Target, a DUF1838 domain-containing protein from Actinomycetes (possibly a single domain of it): MVFRISGSVYANIPGDALKPDIPHGRKLFGIEGYNIRRLYRVPGTDRLHQLSRELVCYTDPGDPARVLREWANPLDGRTYPVVPINNDAVNFGPFPITPAFAGPPMRRLHDETVWTSDIAVHADYGATLGETFGLVGGVYTAQEMFEFQVDDREVAARTVPGEIPDGAMRVKVSWTRTAPWAPFMGLAESQVRGQLTYRALAWSLDSYADVEPWLRAEVEAHHPLYTAAPDEPGPSQNSWTSFHAKQLDKGTLSWAGWCAAHSRS

Starting minibinder, 81 residues: MSSEEIYEEVLDFYESLTDEDVEKVQKKNPLARNFLSIPIALGMAASSMSDEQQAQMFKRDMNKVKRLLESDDDDDDFFDD

The two are predicted to dock like this:
């Protein structure tokens, strides 16, 4: 199962912090990627996990198929390597193979079922990662809003207890996120007040083979782990905690130190 | 209570439901029949949820089902707790 993701990222600047160099509402990036997932049945039970990896590349704002490798900070004259959204692993569950969930409040619009899910992200990234984001007390905050749409024929499908259902359910998604500047932008170090606003659509694909050839080539060359979902449950990490854990394993840089070491004038 | 303990409570509850209980849930909320599409779609948001947020989401769902099974009427407060 693959959820293909396509969208844009914008600058959102408070009115008292407006700057000509980073205009409020400017599209900074395209985003192109996917979440690849599988259902994992716990052996000897009717319990499922949804195991996934999520990769979303930042792209040229004028050419969504051109993966952005570098970010030129207009304020400090430096160029930074771009780090994609790379969540590995993303675990969901366990949950039972039964059709008895109540679900969120849902509406019917014509022949589709629609619901929303709003998530307040509140994470303590500690001093090193928190300083990279310019966070007070090391706390990262973001807000995400999802709208899900499912064809009523998909809703009418009945789950058979004890069987792993076909994961080909067609879901359409609208996604909005507000979040701090990404560390690779160098904007927290430049003391630029503002946030990123992400606006994306997502939709179901049957398999990795249905992802566009240009995106598969990118993934296979640069992120080969993301061609498949995990085979078994493992620790969940988002792209920031995954990066931080990887650097700690190497006994090296904080995120800020990594950015400084990898940027160029 | 750990997210693992919450999940086990939730799983034990859903696994204890009889076919009659399941029919009652589906009659009172026909849209609940798509339960796997709800977890599958919510997996889009899983990278944004802590383990505790995920566990509490399922616990809130369990509590809604419990109230639905105790009610004799269709009841919209089913969604608000």
């Amino acid at each position: 199962m693959v959820f293909r993701i396509s969208g844009s990222v914008y600058a959102n600047i408070p009115g008292d912090a407006l700057k000509p160099d980073i205009p409020h509402g400017r599209k900074l990036f395209g985003i192109e990627g996917y979440n690849i997932r599988r259902l994992y049945r716990v052996p000897g039970t009717d319990r499922l996990h949804q195991l996934s990896r999520e990769l979303v590349c930042y792209t040229d704002p004028g050419d969504p198929a051109r993966v952005l490798r570098e970010w030129a900070n207009p304020l400090d004259g430096r160029t930074y390597p771009v780090v994609p959204i790379n969540n590995d692993a993303v675990n969901f569950g366990p949950f039972p193979i039964t059709p008895a969930f109540a679900g969120p409040p849902m509406r019917r619009l014509h022949d589709e079922t629609v619901w929303t899910s709003d998530i307040a992200v509140h994470a303590d990234y500690g001093a090193t990662l928190g300083e990279t984001f310019g966070l007070v007390g090391g706390v990262y905050t973001a807000q995400e809003m999802f709208e899900f749409q499912v064809d009523d024929r998909e809703v009418a499908a009945r789950t058979v207890p004890g069987e792993i259902p076909d994961g080909a359910m067609r879901v359409k998604v609208s996604w909005t996120r507000t979040a701090p500047w990404a560390p690779f932008m160098g904007l927290a170090e430049s003391q630029v007040r503002g946030q990123l606003t992400y606006r994306a659509l997502a939709w179901s694909l049957d398999s990795y083979a249905d992802v566009e050839p240009w995106l598969r080539a990118e993934v296979e060359a640069h992120h080969p782990l993301y061609t498949a979902a995990p085979d078994e449950p493992g620790p969940s990490q988002n792209s920031w905690t995954s990066f931080h854990a990887k650097q700690l394993d190497k006994g090296t840089l904080s995120w800020a130190g990594w950015c400084a070491a990898h940027s160029r004038s | 209570m750990s997210s693992e303990e919450i999940y086990e409570e939730v799983l034990d509850f859903y696994e204890s439901l009889t076919d009659e209980d399941v029919e009652k849930v589906q009659k009172k909320n026909p849209l609940a029949r798509n339960f796997l599409s709800i977890p599958i779609a919510l997996g889009m948001a899983a990278s944004s949820m802590s383990d505790e947020q995920q566990a509490q989401m399922f616990k809130r769902d369990m509590n809604k089902v419990k109230r639905l099974l105790e009610s004799d009427d269709d009841d919209d407060d089913f969604f608000d707790d």

All structures here are computed, and every effect on binding is a prediction that no experiment has tested.

Step 1 is L36S/F79Y. Binder Leu36, in helix 3, rests against target Phe95 and Pro165, while Phe79, in the tail, grazes target Pro105 and Met106. The predicted consequence for complex formation is essentially no difference, so the starting design remains the baseline. Ser36 only brushes Pro165, and Tyr79 has no lasting contact. Neither original side chain seems essential.

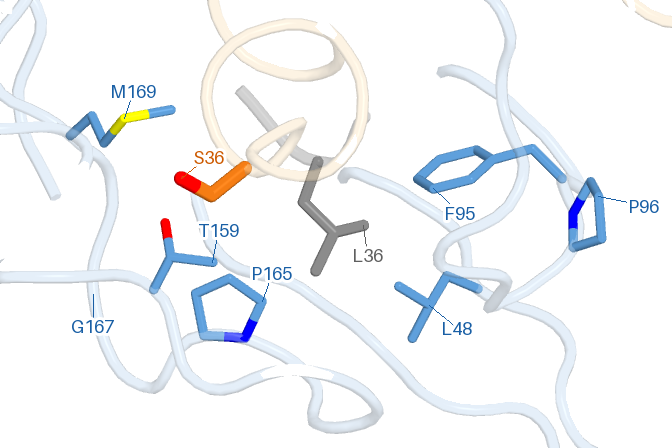
L36S near target Phe95 and Pro165, with the old side chain gray, the new one orange and target residues blue. In every panel, a dashed line is a polar contact in that particular model; the text goes by what most predictions agree on, which may be fewer bonds.

Step 2, N34F, changes a binder loop residue lying against target Val155. The mutation likely favors complex formation and enters the baseline. Phe34 still meets Val155, and small gains and losses elsewhere offer no clear explanation. A phenyl ring may simply suit this nonpolar neighbor better than an amide, which is costly to withdraw from water.

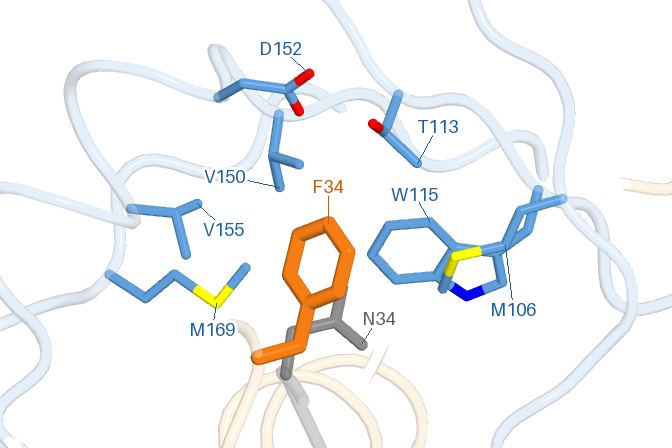
N34F among target Met106, Thr113, Val155 and Met169.

Step 3, V65L, enlarges a binder helix 4 residue that touches target Ala102. The variant's predicted binding underperforms the baseline, and Val65 stays. Leu65 reaches target Ala100 as well, but binder Lys64 loses its hydrogen bond to the backbone of target Gly103. The longer side chain may disturb the fit against this target loop.

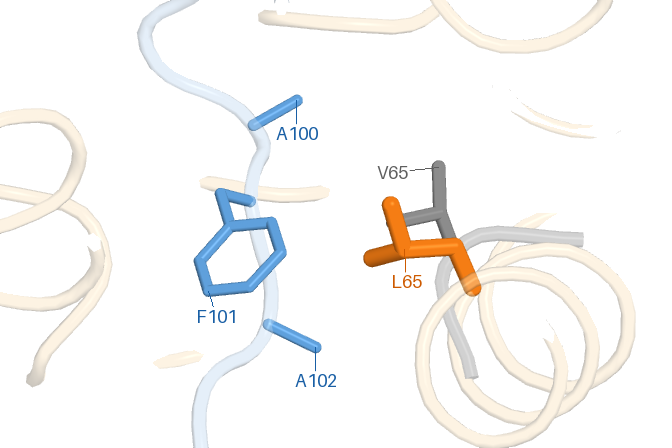
V65L beside target Ala100, Phe101 and Ala102.

Step 4 is Y14I in binder helix 1, where Tyr14 lies against target Pro96 and Thr98. The model suggests that Y14I leaves affinity much lower than before, so Tyr14 stays. Ile14 has the same partners, but the binder shifts, and its Tyr7 and Leu11 lose contacts along target Gly93 to Phe95. A flat ring against proline probably seats this helix in a way that branched isoleucine cannot.

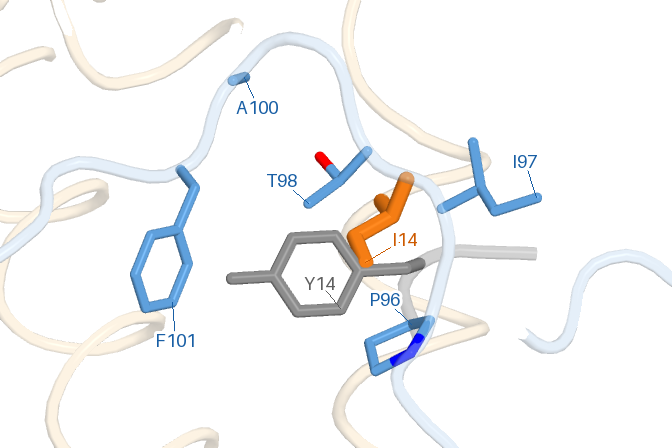
Y14I with target Pro96, Thr98 and Phe101.

Step 5, L11A, shortens a binder helix 1 side chain nestled among target Arg47, Pro94, Phe95 and Pro96. Computed affinity decreases relative to the baseline, which keeps Leu11. Ala11 touches only Arg47. Its methyl group is presumably too short to cover the hydrophobic stretch that leucine buries.

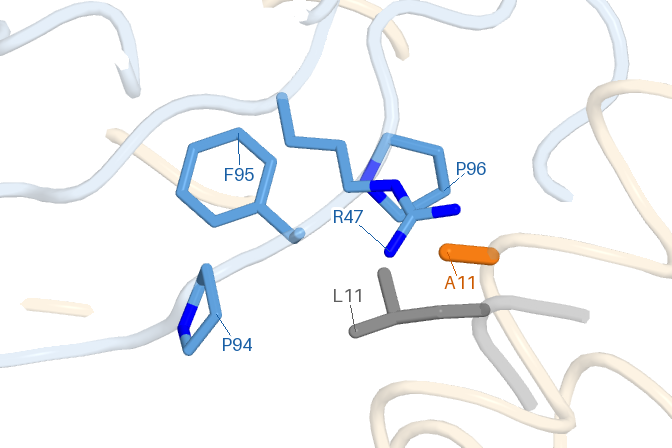
L11A facing target Arg47, Pro94, Phe95 and Pro96.

Step 6 is L42N in binder helix 3, where Leu42 makes only glancing contact with target Phe92 and Trp115. The variant is predicted to bind the target worse and is dropped. Asn42 hydrogen-bonds to Trp115 and meets target Phe148. In such aromatic surroundings, the new bond probably fails to repay the cost of burying an amide.

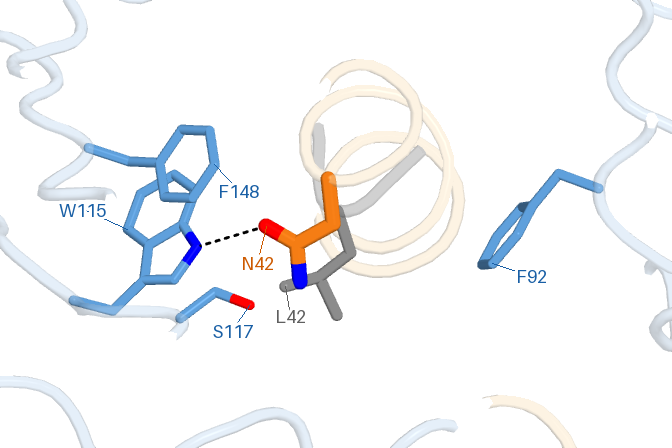
L42N among target Phe92, Trp115 and Phe148.

Step 7, K64F, replaces a binder helix 4 lysine that touches target Ala102 and hydrogen-bonds to the Gly103 backbone. It likely leaves complex formation about unaffected, and the baseline stands. Phe64 finds no stable partner, while binder Tyr7 gains a hydrogen bond to the backbone of target Gly93. The lysine's contacts appear either minor or readily offset.

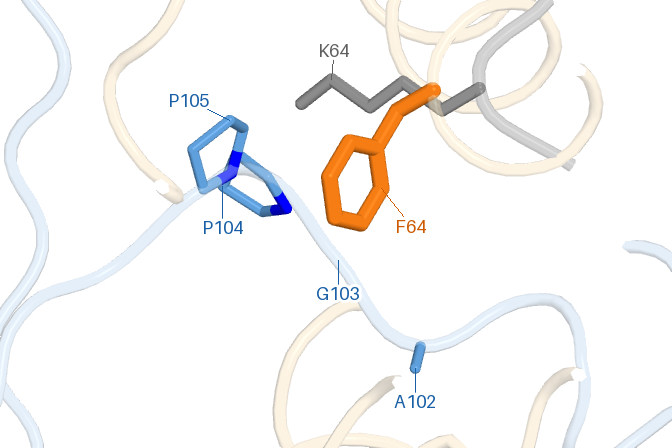
K64F near target Ala102, Gly103 and Pro104.

Step 8, E15K, reverses a charge in binder helix 1, where Glu15 forms a salt bridge with target Arg47. In modeled binding the variant underperforms the baseline, so Glu15 stays. Lys15 pairs with target Asp46 instead. The two bridges are apparently not equivalent, perhaps because lysine also brings positive charge toward Arg47.

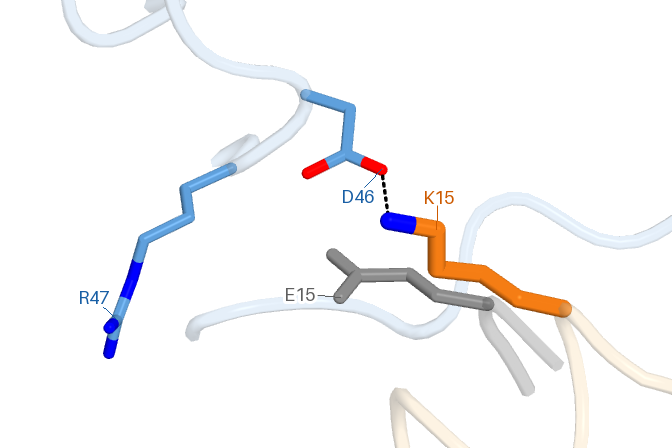
E15K with target Asp46 and Arg47.

Step 9 is E15D/A41D/A45V/D61S. Binder Glu15 pairs with target Arg47, and Ala41 and Ala45 in helix 3 touch target Trp115 and Phe146, respectively. Asp61 in helix 4 lies against target Phe101 and Ala102, hydrogen-bonding to the backbone at Ala102 and Gly103. The model suggests that the set leaves affinity far lower than before, and none of it is kept.

Asp15 preserves the salt bridge, Val45 adds target Ile119, and Ser61 keeps the bond to Ala102 but loses the one to Gly103. Asp41 leaves Trp115 and scarcely reaches target Phe148. A carboxylate among aromatic rings is a plausible cause, though no mutation is tested separately.

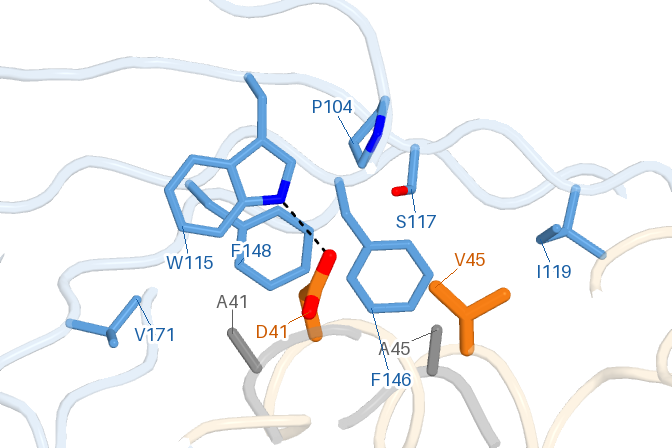
A41D/A45V near target Trp115, Ile119, Phe146 and Phe148.

Step 10 is L31F/R33D, in the binder loop before helix 3. Leu31 touches target Met106, and Arg33 sits near the like charge of target Arg108. Predicted affinity increases relative to the baseline, and both mutations join N34F. Phe31 spreads across target Met106, Arg107, Arg108 and Thr113, while Asp33 forms a salt bridge with Arg108. Broader packing and the switch from repulsion to attraction may each help, but their shares are unknown.

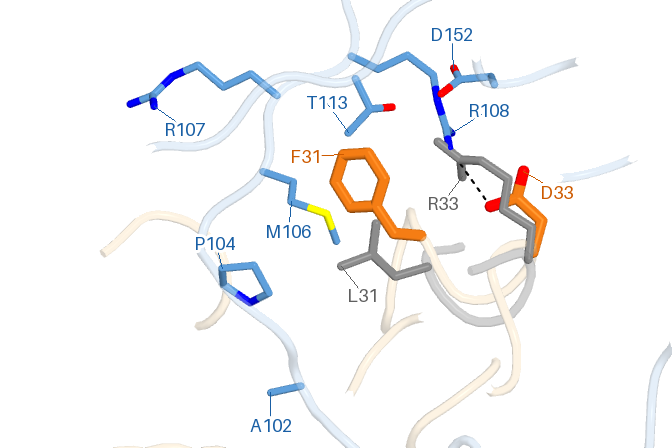
L31F/R33D with target Met106, Arg107, Arg108 and Thr113.

Step 11 is Q26K/N29S/F34N/P39M. Binder Gln26 in helix 2 touches target Pro99, and loop residue Asn29 hydrogen-bonds to the target backbone at Phe101 and Ala102. Binder Phe34 by now fills a patch including target Met106, Val150, Val155 and Met169, while Pro39 in helix 3 meets target Phe95 and Phe101. The variant is expected to bind worse, and the baseline holds.

Lys26 keeps Pro99 and Met39 adds target Phe92 and Gln50, but Ser29 loses the backbone bonds. Asn34 trades the ring's packing for hydrogen bonds to target Thr113 and Asp152. Undoing N34F probably contributes, in line with step 2, although the other mutations may also matter.

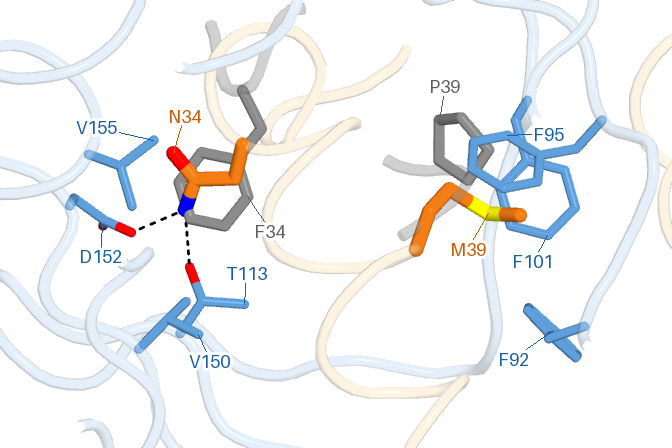
F34N/P39M with target Phe92, Phe95, Phe101, Thr113 and Asp152.

Step 12 is Q54N/V65L in binder helix 4. Gln54 rests on target Phe92, and Val65 on target Phe101 and Ala102. The predicted consequence for complex formation is a large loss, and both are discarded. Asn54 still meets Phe92, but Leu65 only skims target Ala100, and binder Asn29 loses its bonds to the target backbone. As in step 3, leucine may unsettle this region, though Q54N could add to the loss.

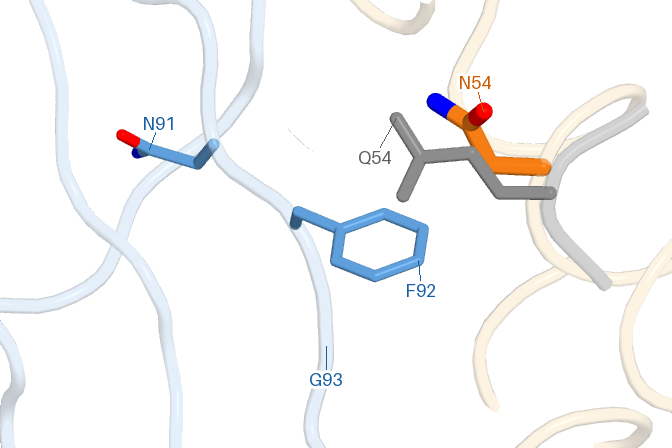
Q54N beside target Asn91, Phe92 and Gly93.

Step 13 is F35G/L36T/S37N/D61L. Binder loop residue Phe35 touches target Pro99, Pro161 and Gly162. In helix 3, Leu36 lies along target Ile97 to Pro99, Glu163 and Pro165, and Ser37 has only faint contacts, including target Met169. Binder Asp61 still bonds to the target backbone at Ala102 and Gly103. Together the mutations likely favor complex formation, and all four enter the baseline.

Thr36 hydrogen-bonds to the backbone of target Pro96 and Thr98, and its own backbone bonds to target Thr98 and Thr159. Gly35 makes little contact, Asn37 settles against Met169, and Leu61 exchanges hydrogen bonds for packing against target Phe101, Gly103 and Pro104. Glycine's flexibility may let threonine reach its partners, but no single mutation can be credited.

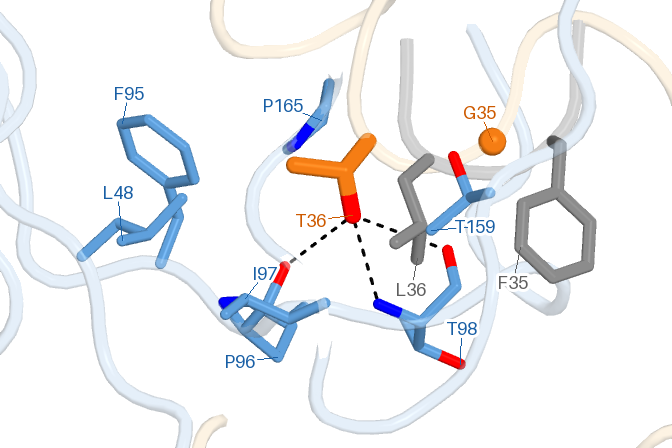
F35G/L36T with target Phe95, Pro96, Thr98, Thr159 and Pro165.

Step 14 is Y7L/Q53L. Binder Tyr7 in helix 1 covers target Gly93 and Pro94, and Gln53 in helix 4 hydrogen-bonds to the backbone of target Ala120. The variant's predicted binding falls far short of the baseline, so neither is kept. Both leucines barely reach the target, and binder Thr36 loses its bonds to target Pro96 and Thr98. Losing the ring, the polar anchor or both may loosen the wider interface.

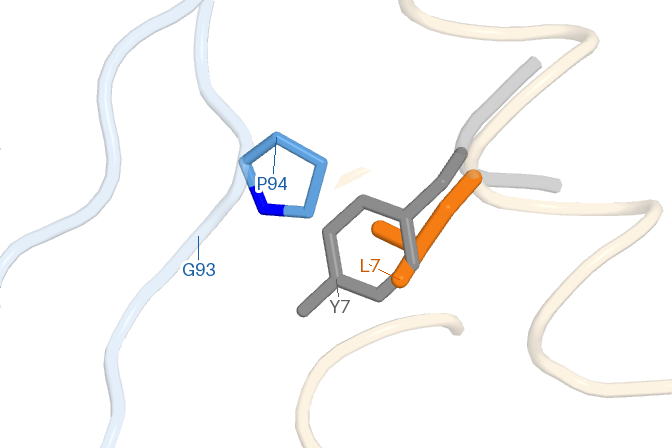
Y7L beside target Gly93 and Pro94.

Step 15 is V25W/S48Q. Binder Val25 in helix 2 touches target Ala100, while Ser48 in helix 3 fits against target Ile119 and Phe146 and hydrogen-bonds to target Glu144. The model suggests that the pair leaves affinity far lower than before, and the baseline is unchanged. The variant cannot be placed reliably on the target, so its contacts offer no explanation. Both side chains grow, making crowding at either site a reasonable guess.

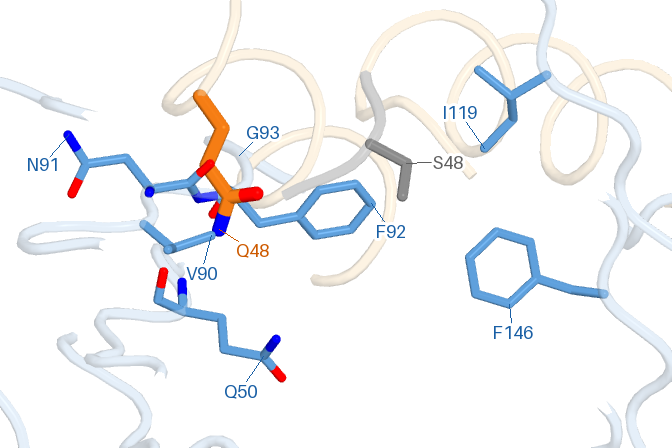
S48Q, with the variant laid onto the baseline pose, near target Val90, Phe92, Ile119 and Phe146.

The best design is that of step 13, carrying L31F/R33D/N34F/F35G/L36T/S37N/D61L. It is predicted to bind far better than the start, and its interface is modeled with confidence.

Final sequence: MSSEEIYEEVLDFYESLTDEDVEKVQKKNPFADFGTNIPIALGMAASSMSDEQQAQMFKRLMNKVKRLLESDDDDDDFFDD

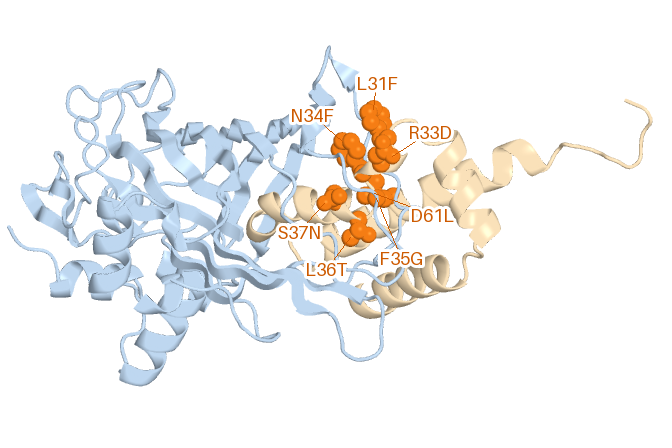
The whole final complex, with the target pale blue, the binder pale orange and side chains that differ from the start as orange spheres.

The predictions favor a binder that covers the target's Gly93 to Met106 loop and the aromatic strand surface nearby. In binder helix 1, that means a ring at 14, a leucine-sized hydrophobe at 11, an acid at 15 facing target Arg47, and probably tyrosine at 7. Helix 3 is best served by nonpolar Leu42, and probably Ala41, near target Trp115.

In the binder loop, phenylalanine at 34 has the clearest support. Phe31 and Asp33 are favored as a pair, with the acid pairing first with target Arg108 and, in the final design, with Arg158. Binder Gly35, Thr36, Asn37 and Leu61 are favored as a group, with threonine bonding to the target backbone.

The predictions disfavor alanine at binder position 11, isoleucine at 14, lysine at 15, asparagine at 42 and leucine at 65, even where these add a contact. Combined mutations also caution against charge at 41, against enlarging Val25 and Ser48, and against replacing Tyr7 and Gln53 with leucine.